# Shaping a nanobody against a DUF29 protein

The target, a DUF29 domain-containing protein from Pleurocapsales (possibly a single domain of it): MMVNEARLYNQDFNLWLEQTAIAIKNQDVANMDWEGLLETIEDMGASEKRALRSYVKRLIEHILKLKYWESERQYNQKHWEKEIVNFREEIKDILKDSPSLNSYLEENYQDWFRKSVKAMAKEFDLPKDIFEPLETILKDE

The starting nanobody: EVQLVESGGGVVQPGGSLRLSCVASRIIFRFAAMAWYRQTPGNQRDWLATITSRGSTNYADSVKGRFTVSRDNAKNTVYLQMNSLRPEDTALYYCRDVLDDYWGQGTLVTVSS

In silico complex, binder last:
Amino acid sequence: MMVNEARLYNQDFNLWLEQTAIAIKNQDVANMDWEGLLETIEDMGASEKRALRSYVKRLIEHILKLKYWESERQYNQKHWEKEIVNFREEIKDILKDSPSLNSYLEENYQDWFRKSVKAMAKEFDLPKDIFEPLETILKDE
Amino acid sequence: EVQLVESGGGVVQPGGSLRLSCVASRIIFRFAAMAWYRQTPGNQRDWLATITSRGSTNYADSVKGRFTVSRDNAKNTVYLQMNSLRPEDTALYYCRDVLDDYWGQGTLVTVSS
Repeated sequence: MMVNEARLYNQDFNLWLEQTAIAIKNQDVANMDWEGLLETIEDMGASEKRALRSYVKRLIEHILKLKYWESERQYNQKHWEKEIVNFREEIKDILKDSPSLNSYLEENYQDWFRKSVKAMAKEFDLPKDIFEPLETILKDE
Repeated sequence: EVQLVESGGGVVQPGGSLRLSCVASRIIFRFAAMAWYRQTPGNQRDWLATITSRGSTNYADSVKGRFTVSRDNAKNTVYLQMNSLRPEDTALYYCRDVLDDYWGQGTLVTVSS
């Protein structure tokens, strides 16, 4: 199956956006680029999920650093504590705005925690079989 | 390549006000938490304020009540309104994209007594 390289979507995305907005305003169903519109909506959804995943993984990593990276704690504790507050607030705001992402988070949380532990174990020693429930990670103070 | 461009710095007398802007390009600004920092020569960057992607704010005690962070997602811009400026507020001011950890080049604020 060949990709249509002549599509406006691929040639000038900004112009495609402007023209597509006009088509929507005019309810021009017959000339709508449904493929481009679907691709755009799916990309926006993927970007929101990527942001949530990034904040959750970074939150986990900072909590692990604060608890177990003793050699660096005296230099970084204040920075890590501030980052933890900010990551928690962002995650809570995302989930308040997009409650359907709770299921996505719950379904993926154990995998993200395990991968964060694996990444941090390359930097400092961690207890075996460490795990923290999602509720604990999101609980402030 | 991501670019964060701060502007609005300048020279102001104590008690004055300035509004800084940071325009972001080539980031997904809608989903990024944004933060403001400042730096004096020979010192580390000091955190000032953070605004979440949805607009919740948090401030360092040193600026709370005097500085206000806000955002305009349609313009990919974060702002820092600085009121009641003091000589100790003199610094290079940076914005930061917290999601992907990008920094701007900074804008200089001088509060001359």

The site is helical and largely acidic. The target's Ala51, Tyr55, Phe87 and Ile94 offer nonpolar surface among charged residues such as Glu48, Arg58, Glu83, Glu90 and Asp93. The nanobody reaches it with all three binding loops, CDR1, CDR2 and CDR3. Numbering runs sequentially along each chain and follows no antibody scheme.

Each design mutates the best one so far, called the parent. All structures and binding changes are computed predictions, not measurements.

## CDR2 and the acidic helix

Q: What do Ser53→Asn and Ser56→Glu do to the starting nanobody?

A: Computed binding goes down sharply. The parent's serines hydrogen-bond to the target's Glu90 and Asp93, respectively. The mutant has no reliable placement, so repulsion between its Glu56 and the target's Asp93 is only a plausible explanation.

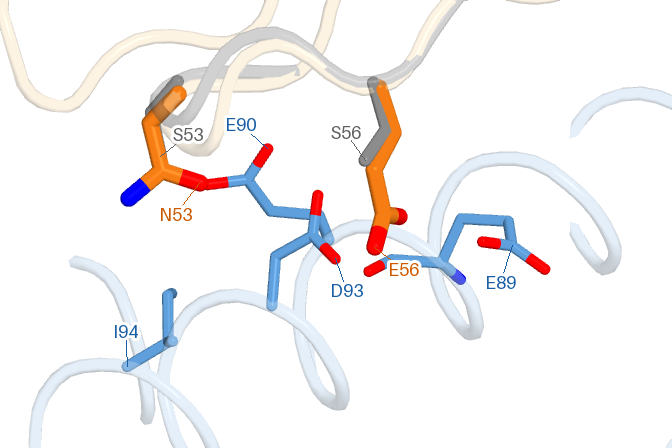
Ser53→Asn and Ser56→Glu overlaid on the parent's pose, with old side chains gray, new ones orange, and target Glu89, Glu90, Asp93 and Ile94 blue. Dashes in these pictures mark polar contacts in a single prediction; only those that persist from model to model count as bonds in the text.

Q: What about Ser53→Phe alone?

A: It is predicted to be very damaging, and the starting design remains the parent. No convincing complex emerges. Phenylalanine lacks the hydroxyl that bonds to target Glu90, and its ring may crowd the spot.

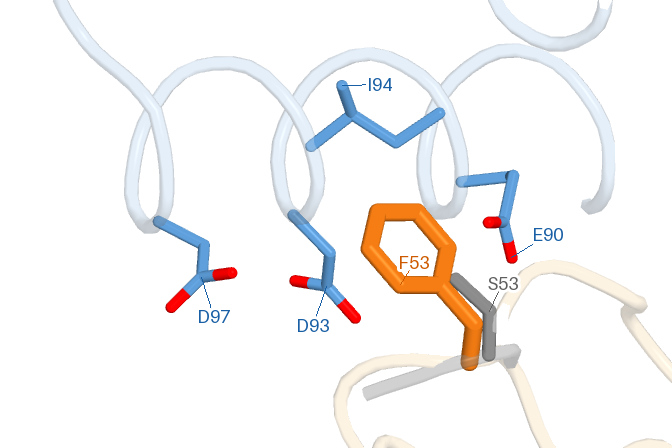
Ser53→Phe overlaid on the parent's pose, near target Glu90, Asp93 and Ile94.

Q: How does Thr52→Gln fare?

A: Computed binding goes up, and this becomes the parent. Threonine rests against target Glu89 and Glu90, whereas glutamine touches Glu90 and reaches Asn86 with both packing and a hydrogen bond. The longer reach may be what helps, although contacts also change in CDR1.

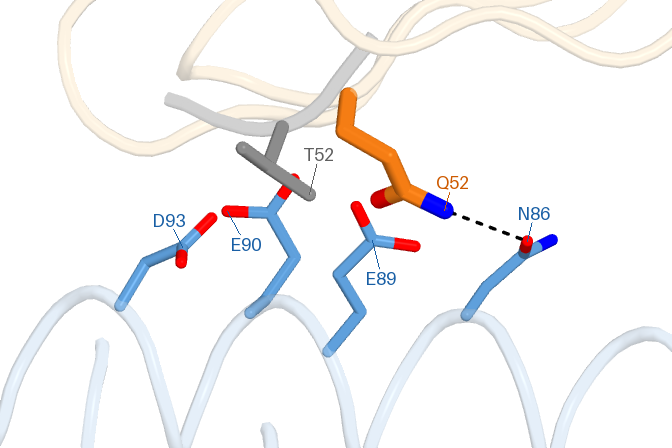
Thr52→Gln beside target Asn86, Glu89 and Glu90.

## The surface around target Tyr55 and Glu90

Q: What happens with Ile28→Asp, Phe31→Trp and Ala33→Met?

A: The set is predicted to be advantageous, and all three carry forward. Binder Asp28 trades packing for a hydrogen bond to target Ser47. Trp31 keeps phenylalanine's contacts with target Glu48, Ala51 and Ile94, and also bonds to Ser47, as its ring NH allows. Met33 extends alanine's packing on target Glu90 to Tyr55, Asn86 and Phe87. The larger side chains probably fill the surface better, but this design cannot divide the credit.

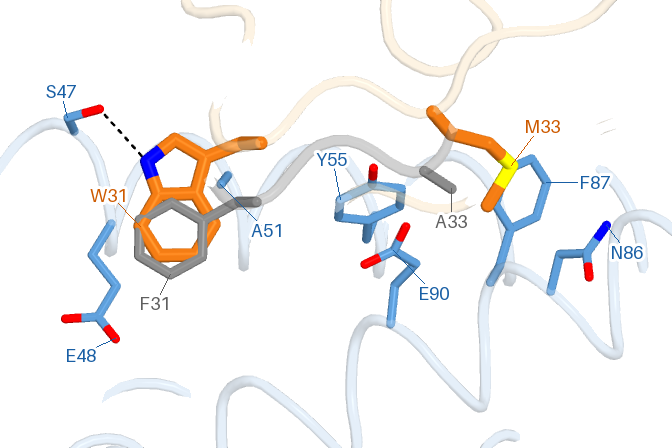
Phe31→Trp and Ala33→Met with target Ser47, Ala51, Tyr55 and Phe87.

Q: And Gln52→Phe with Thr57→Ile?

A: Computed binding rises, so both join the parent. Binder Phe52 gives up glutamine's hydrogen bonds and lies across target Asn86, Glu89 and Glu90. Even polar side chains have carbon stems on which a ring can rest. Nearby, binder Ser56 bonds to target Asp93. Position 57 makes no lasting contact before or after, so Phe52 is the likelier contributor, though it is not tested alone.

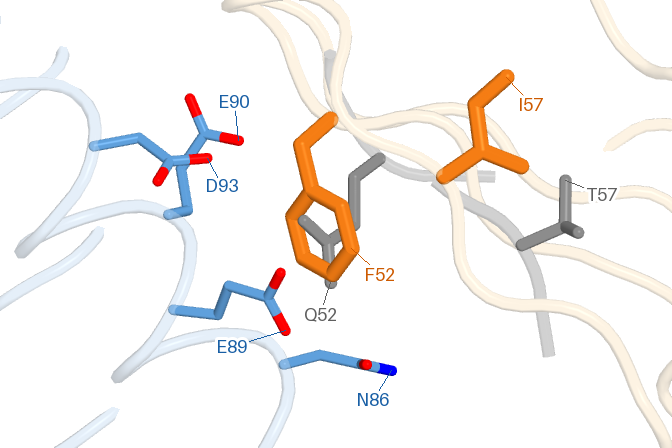
Gln52→Phe and Thr57→Ile with target Asn86, Glu89 and Glu90.

Q: What comes of Arg54→Ser, Ser56→Arg and Leu99→Phe?

A: Predicted binding falls steeply. In the parent, Arg54 lies against target Asp93 and Asp97, Ser56 bonds to Asp93, and Leu99 nestles against target Ser54, Tyr55 and Arg58. The mutant cannot be placed with confidence, leaving the cause open.

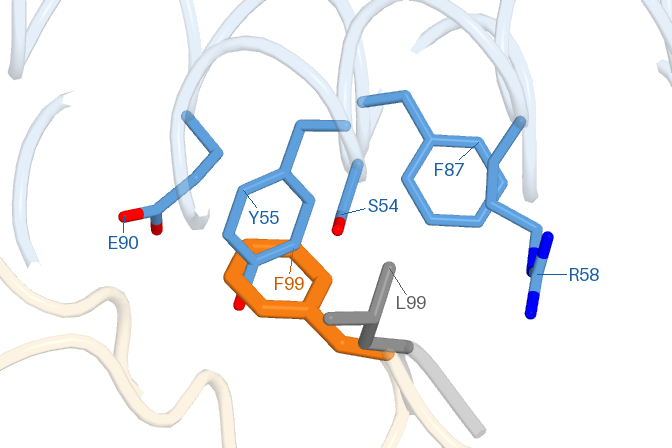
Leu99→Phe overlaid on the parent's pose, near target Ser54, Tyr55 and Arg58.

Q: How do Trp31→Leu and Met33→Ser compare with the parent?

A: They are predicted to be strongly damaging. Binder Leu31 loses tryptophan's bond to target Ser47 and its reach to Ile94. Ser33 bonds to target Glu90 but gives up methionine's packing. The new polar contact seems a poor exchange for that buried surface.

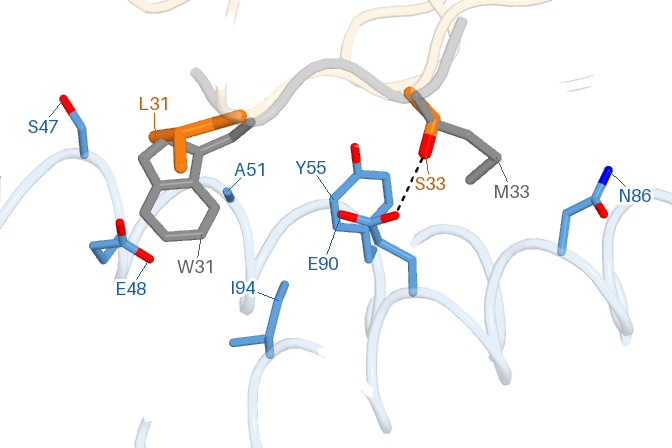
Trp31→Leu and Met33→Ser with target Ser47, Tyr55, Glu90 and Ile94.

Q: What is the effect of Arg30→Gly, Trp31→Ile and Ser53→Tyr?

A: Computed binding drops a long way. Glycine removes the binder's salt bridge to target Asp43 and a hydrogen bond to Ser47, while packing at position 31 shrinks to target Ala51. Binder Tyr53 picks up target Glu48, Ala51, Tyr55 and Ile94 but loses serine's side-chain bond to Glu90. Covering similar ground from another loop apparently does not make up for the losses.

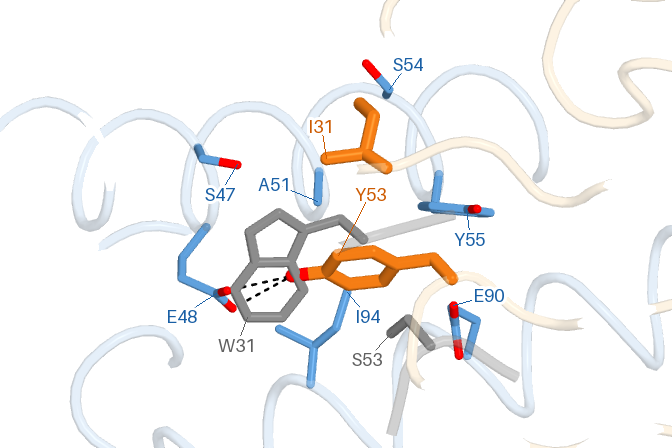
Trp31→Ile and Ser53→Tyr with target Glu48, Ala51, Tyr55 and Glu90.

## CDR3 and its neighboring loops

Q: What do Asp28→Ser and Leu99→Phe do together?

A: The predicted damage is large, and the complex is too uncertain to read. The parent uses these positions to meet target Ser47 and the patch around Tyr55. Phenylalanine may fit leucine's niche poorly, but the mutation at 28 could also matter.

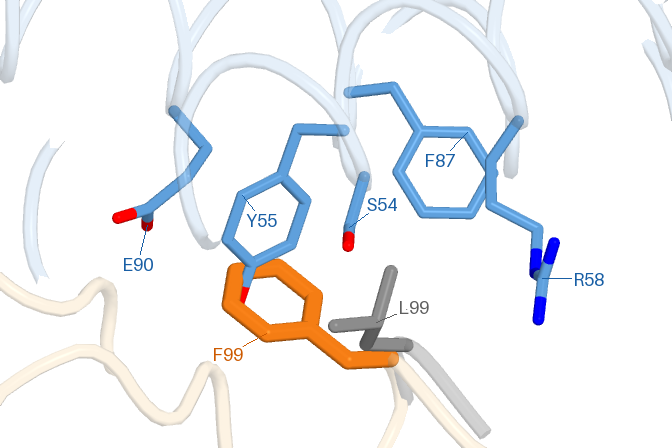
Leu99→Phe superimposed on the parent's pose, with target Ser54, Tyr55, Arg58 and Phe87.

Q: How about Asn58→Tyr with Arg96→His?

A: Computed binding goes down. Binder Tyr58 keeps asparagine's hydrogen bond to target Glu89, but His96 only grazes target Glu83, where arginine forms a salt bridge. Histidine is shorter and mostly neutral, making that lost charge pair the likely cost.

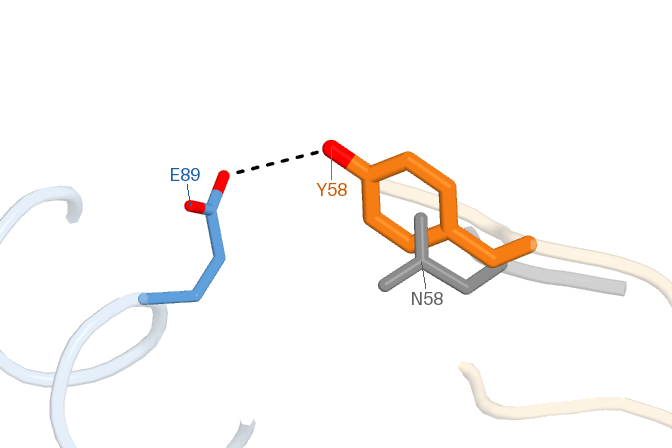
Asn58→Tyr beside target Glu89.

Q: What follows from Trp31→Lys, Arg96→Asn and Leu99→Phe?

A: This combination is predicted to be severely damaging. It removes the ring lying on target Ala51 and Ile94, the charge facing Glu83 and the leucine beside Tyr55. Without a trustworthy pose, the effects cannot be separated.

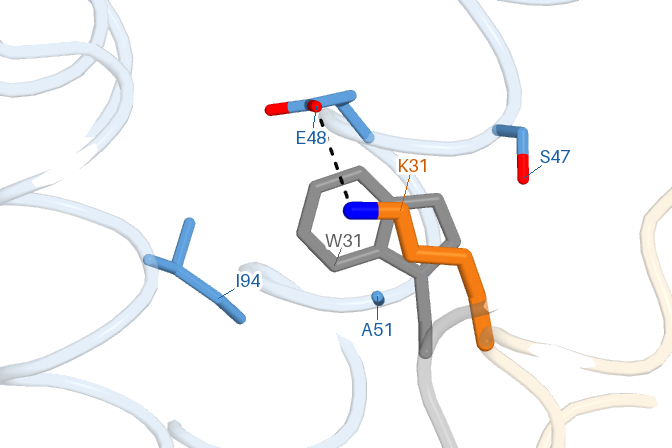
Trp31→Lys with target Ser47, Glu48, Ala51 and Ile94.

Q: What does Ala32→Pro do by itself?

A: Computed binding plunges. Either residue only brushes target Tyr55, but the neighbors change. Binder Asp28 and Trp31 lose their bonds to target Ser47, while binder Phe29 settles on target Thr40, Asp43 and Met44. Proline restricts the backbone, so it probably reshapes CDR1.

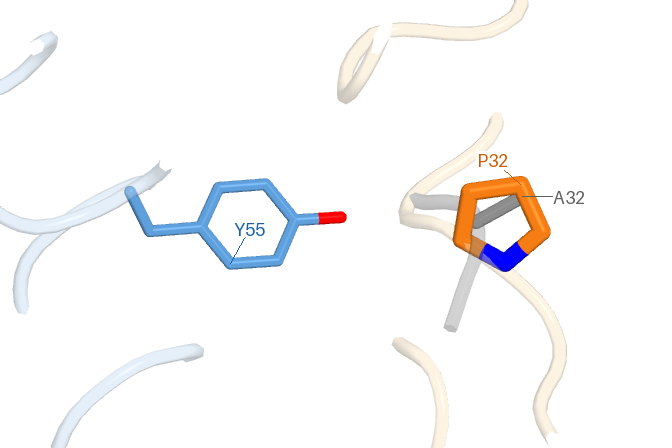
Ala32→Pro beside target Tyr55.

Q: How do Asp28→Ile, Arg96→Pro and Leu99→Ile fare?

A: Predicted binding goes down heavily. The binder's bond from position 28 to target Ser47 disappears, as does the salt bridge to Glu83, and Ile99 lacks leucine's packing against target Arg58. The nanobody also shifts, and its Trp31 loses target Ser47, Glu48 and Ala51, suggesting a disturbance well beyond the mutated sites.

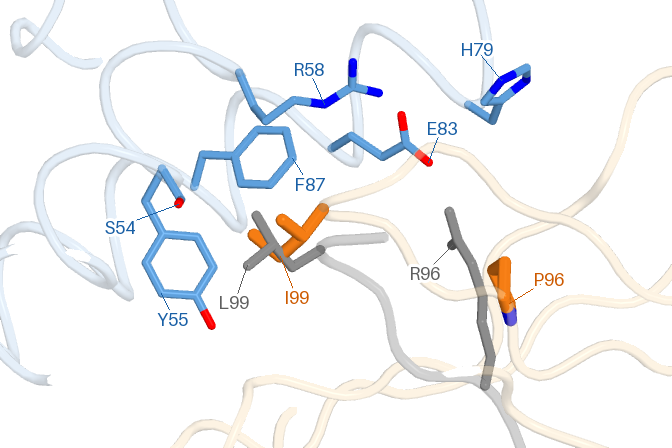
Leu99→Ile and Arg96→Pro with target Tyr55, Arg58 and Glu83.

## CDR1 and CDR2 across the helices

Q: What happens with Trp31→Ile, Met33→Ser and Ser53→Leu?

A: Together they are predicted to be highly damaging. Binder Ile31 touches target Arg50 and Ala51 but misses Ser47, Glu48 and Ile94. Ser33 replaces packing with hydrogen bonds to target Tyr55 and Glu90. Leu53 leans on that same pair but has no hydroxyl for Glu90. The site seems to prefer the parent's arrangement, with bulk at 31 and 33 and a small polar residue at 53.

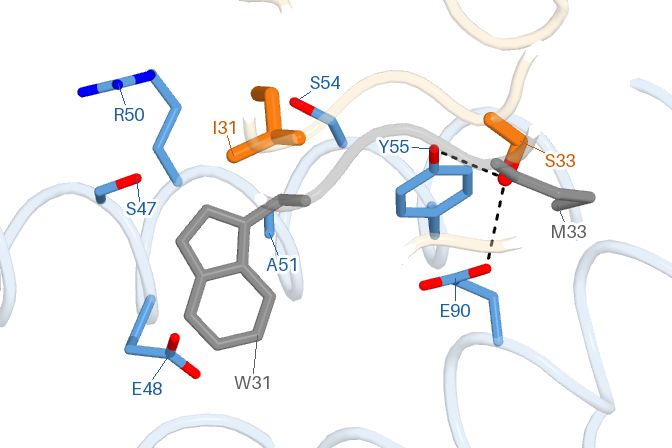
Trp31→Ile and Met33→Ser with target Arg50, Ala51, Tyr55 and Glu90.

Q: And Trp31→Phe on its own?

A: Computed binding goes down. Phenylalanine still covers target Ser47, Glu48 and Ala51, but it loses the Ser47 hydrogen bond and, in this design, the Ile94 contact. This reversal isolates a predicted benefit of tryptophan, probably from its larger ring and its NH donor.

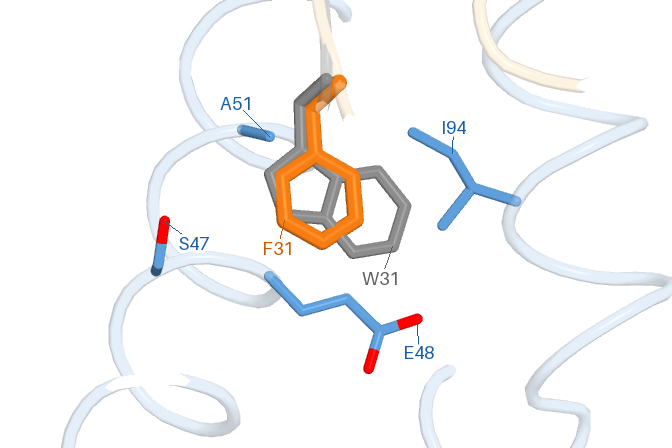
Trp31→Phe with target Ser47, Glu48, Ala51 and Ile94.

Q: What do Phe52→Arg, Arg54→Thr and Arg96→Leu bring?

A: They bring a large fall in computed binding. Binder Arg52 keeps the ring's packing partners and forms salt bridges with target Glu90 and Asp93. However, Thr54 scarcely reaches target Asp93, Leu96 loses target Glu83, and binder Ser56 and Asn58 lose their hydrogen bonds. New charge pairs apparently cannot offset the other changes.

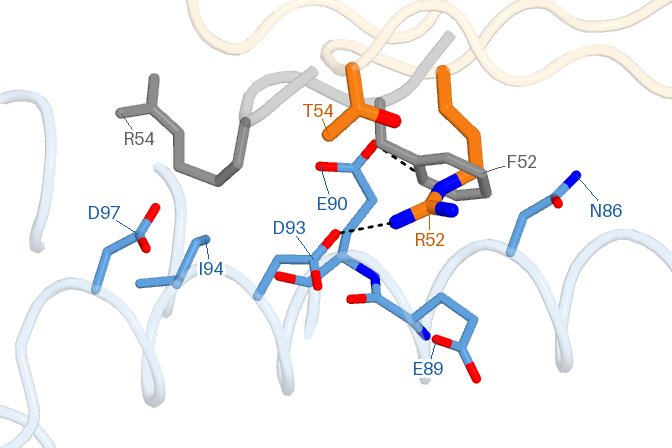
Phe52→Arg and Arg54→Thr with target Glu89, Glu90, Asp93 and Asp97.

Q: What about Phe52→Ala, Arg54→Lys and Asp100→Leu?

A: The set is predicted to be damaging. Binder Ala52 retains only a faint contact with target Glu90, and Leu100 loses aspartate's salt bridge to target Arg58. Lys54 pairs with target Asp97, which seems insufficient compensation.

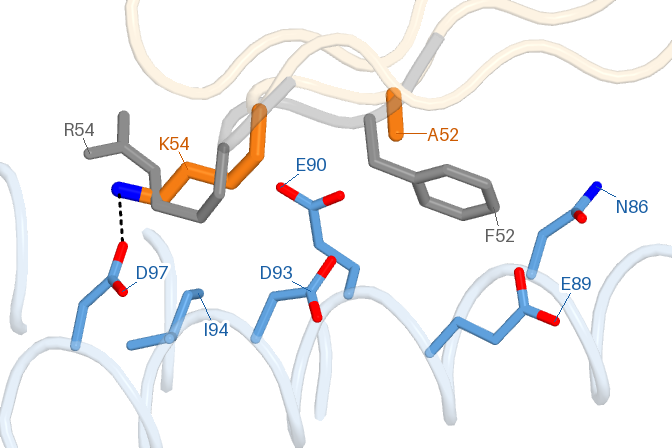
Arg54→Lys and Phe52→Ala with target Asn86, Glu90, Asp93 and Asp97.

## The whole interface

The best design is the parent formed by Gln52→Phe and Thr57→Ile. It differs from the start by Ile28→Asp, Phe31→Trp, Ala33→Met, Thr52→Phe (by way of glutamine) and Thr57→Ile. Its computed binding is far better, and its interface is predicted with confidence.

Its sequence: EVQLVESGGGVVQPGGSLRLSCVASRIDFRWAMMAWYRQTPGNQRDWLATIFSRGSINYADSVKGRFTVSRDNAKNTVYLQMNSLRPEDTALYYCRDVLDDYWGQGTLVTVSS

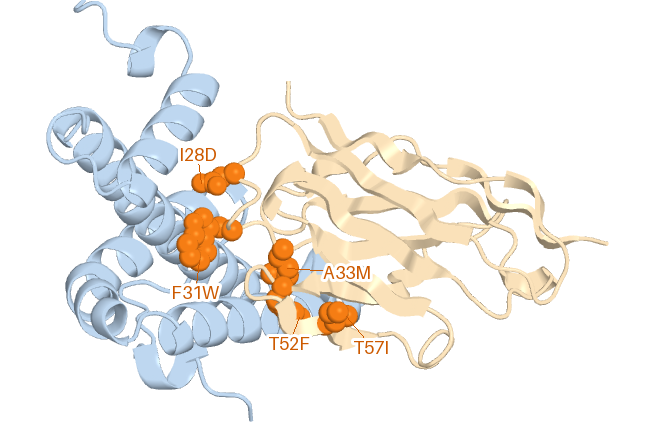
The whole complex, with the target pale blue, the binder pale orange and side chains that differ from the start as orange spheres.

For this target, the predictions favor broad packing surrounded by matched polar contacts. The clearest preference is tryptophan at binder position 31, covering target Ala51 and Ile94 while bonding to Ser47. Methionine at 33 against target Tyr55 and Phe87, phenylalanine at 52 over target Asn86, Glu89 and Glu90, and leucine at 99 beside target Tyr55 complete the packing, though their support comes from combined mutations.

Around that core, the favored binder keeps small hydroxyl side chains at 53 and 56 for target Glu90 and Asp93. It also keeps arginines at 30 and 96 for target Asp43 and Glu83, and aspartate at 100 for target Arg58.

The predictions argue most directly against a smaller residue at 31, proline at 32 and a bulky ring at 53. With less certainty, they also discourage serine at 33, replacing the binder's Arg96 or Leu99, and giving up established contacts to add a positive charge merely because the target is acidic.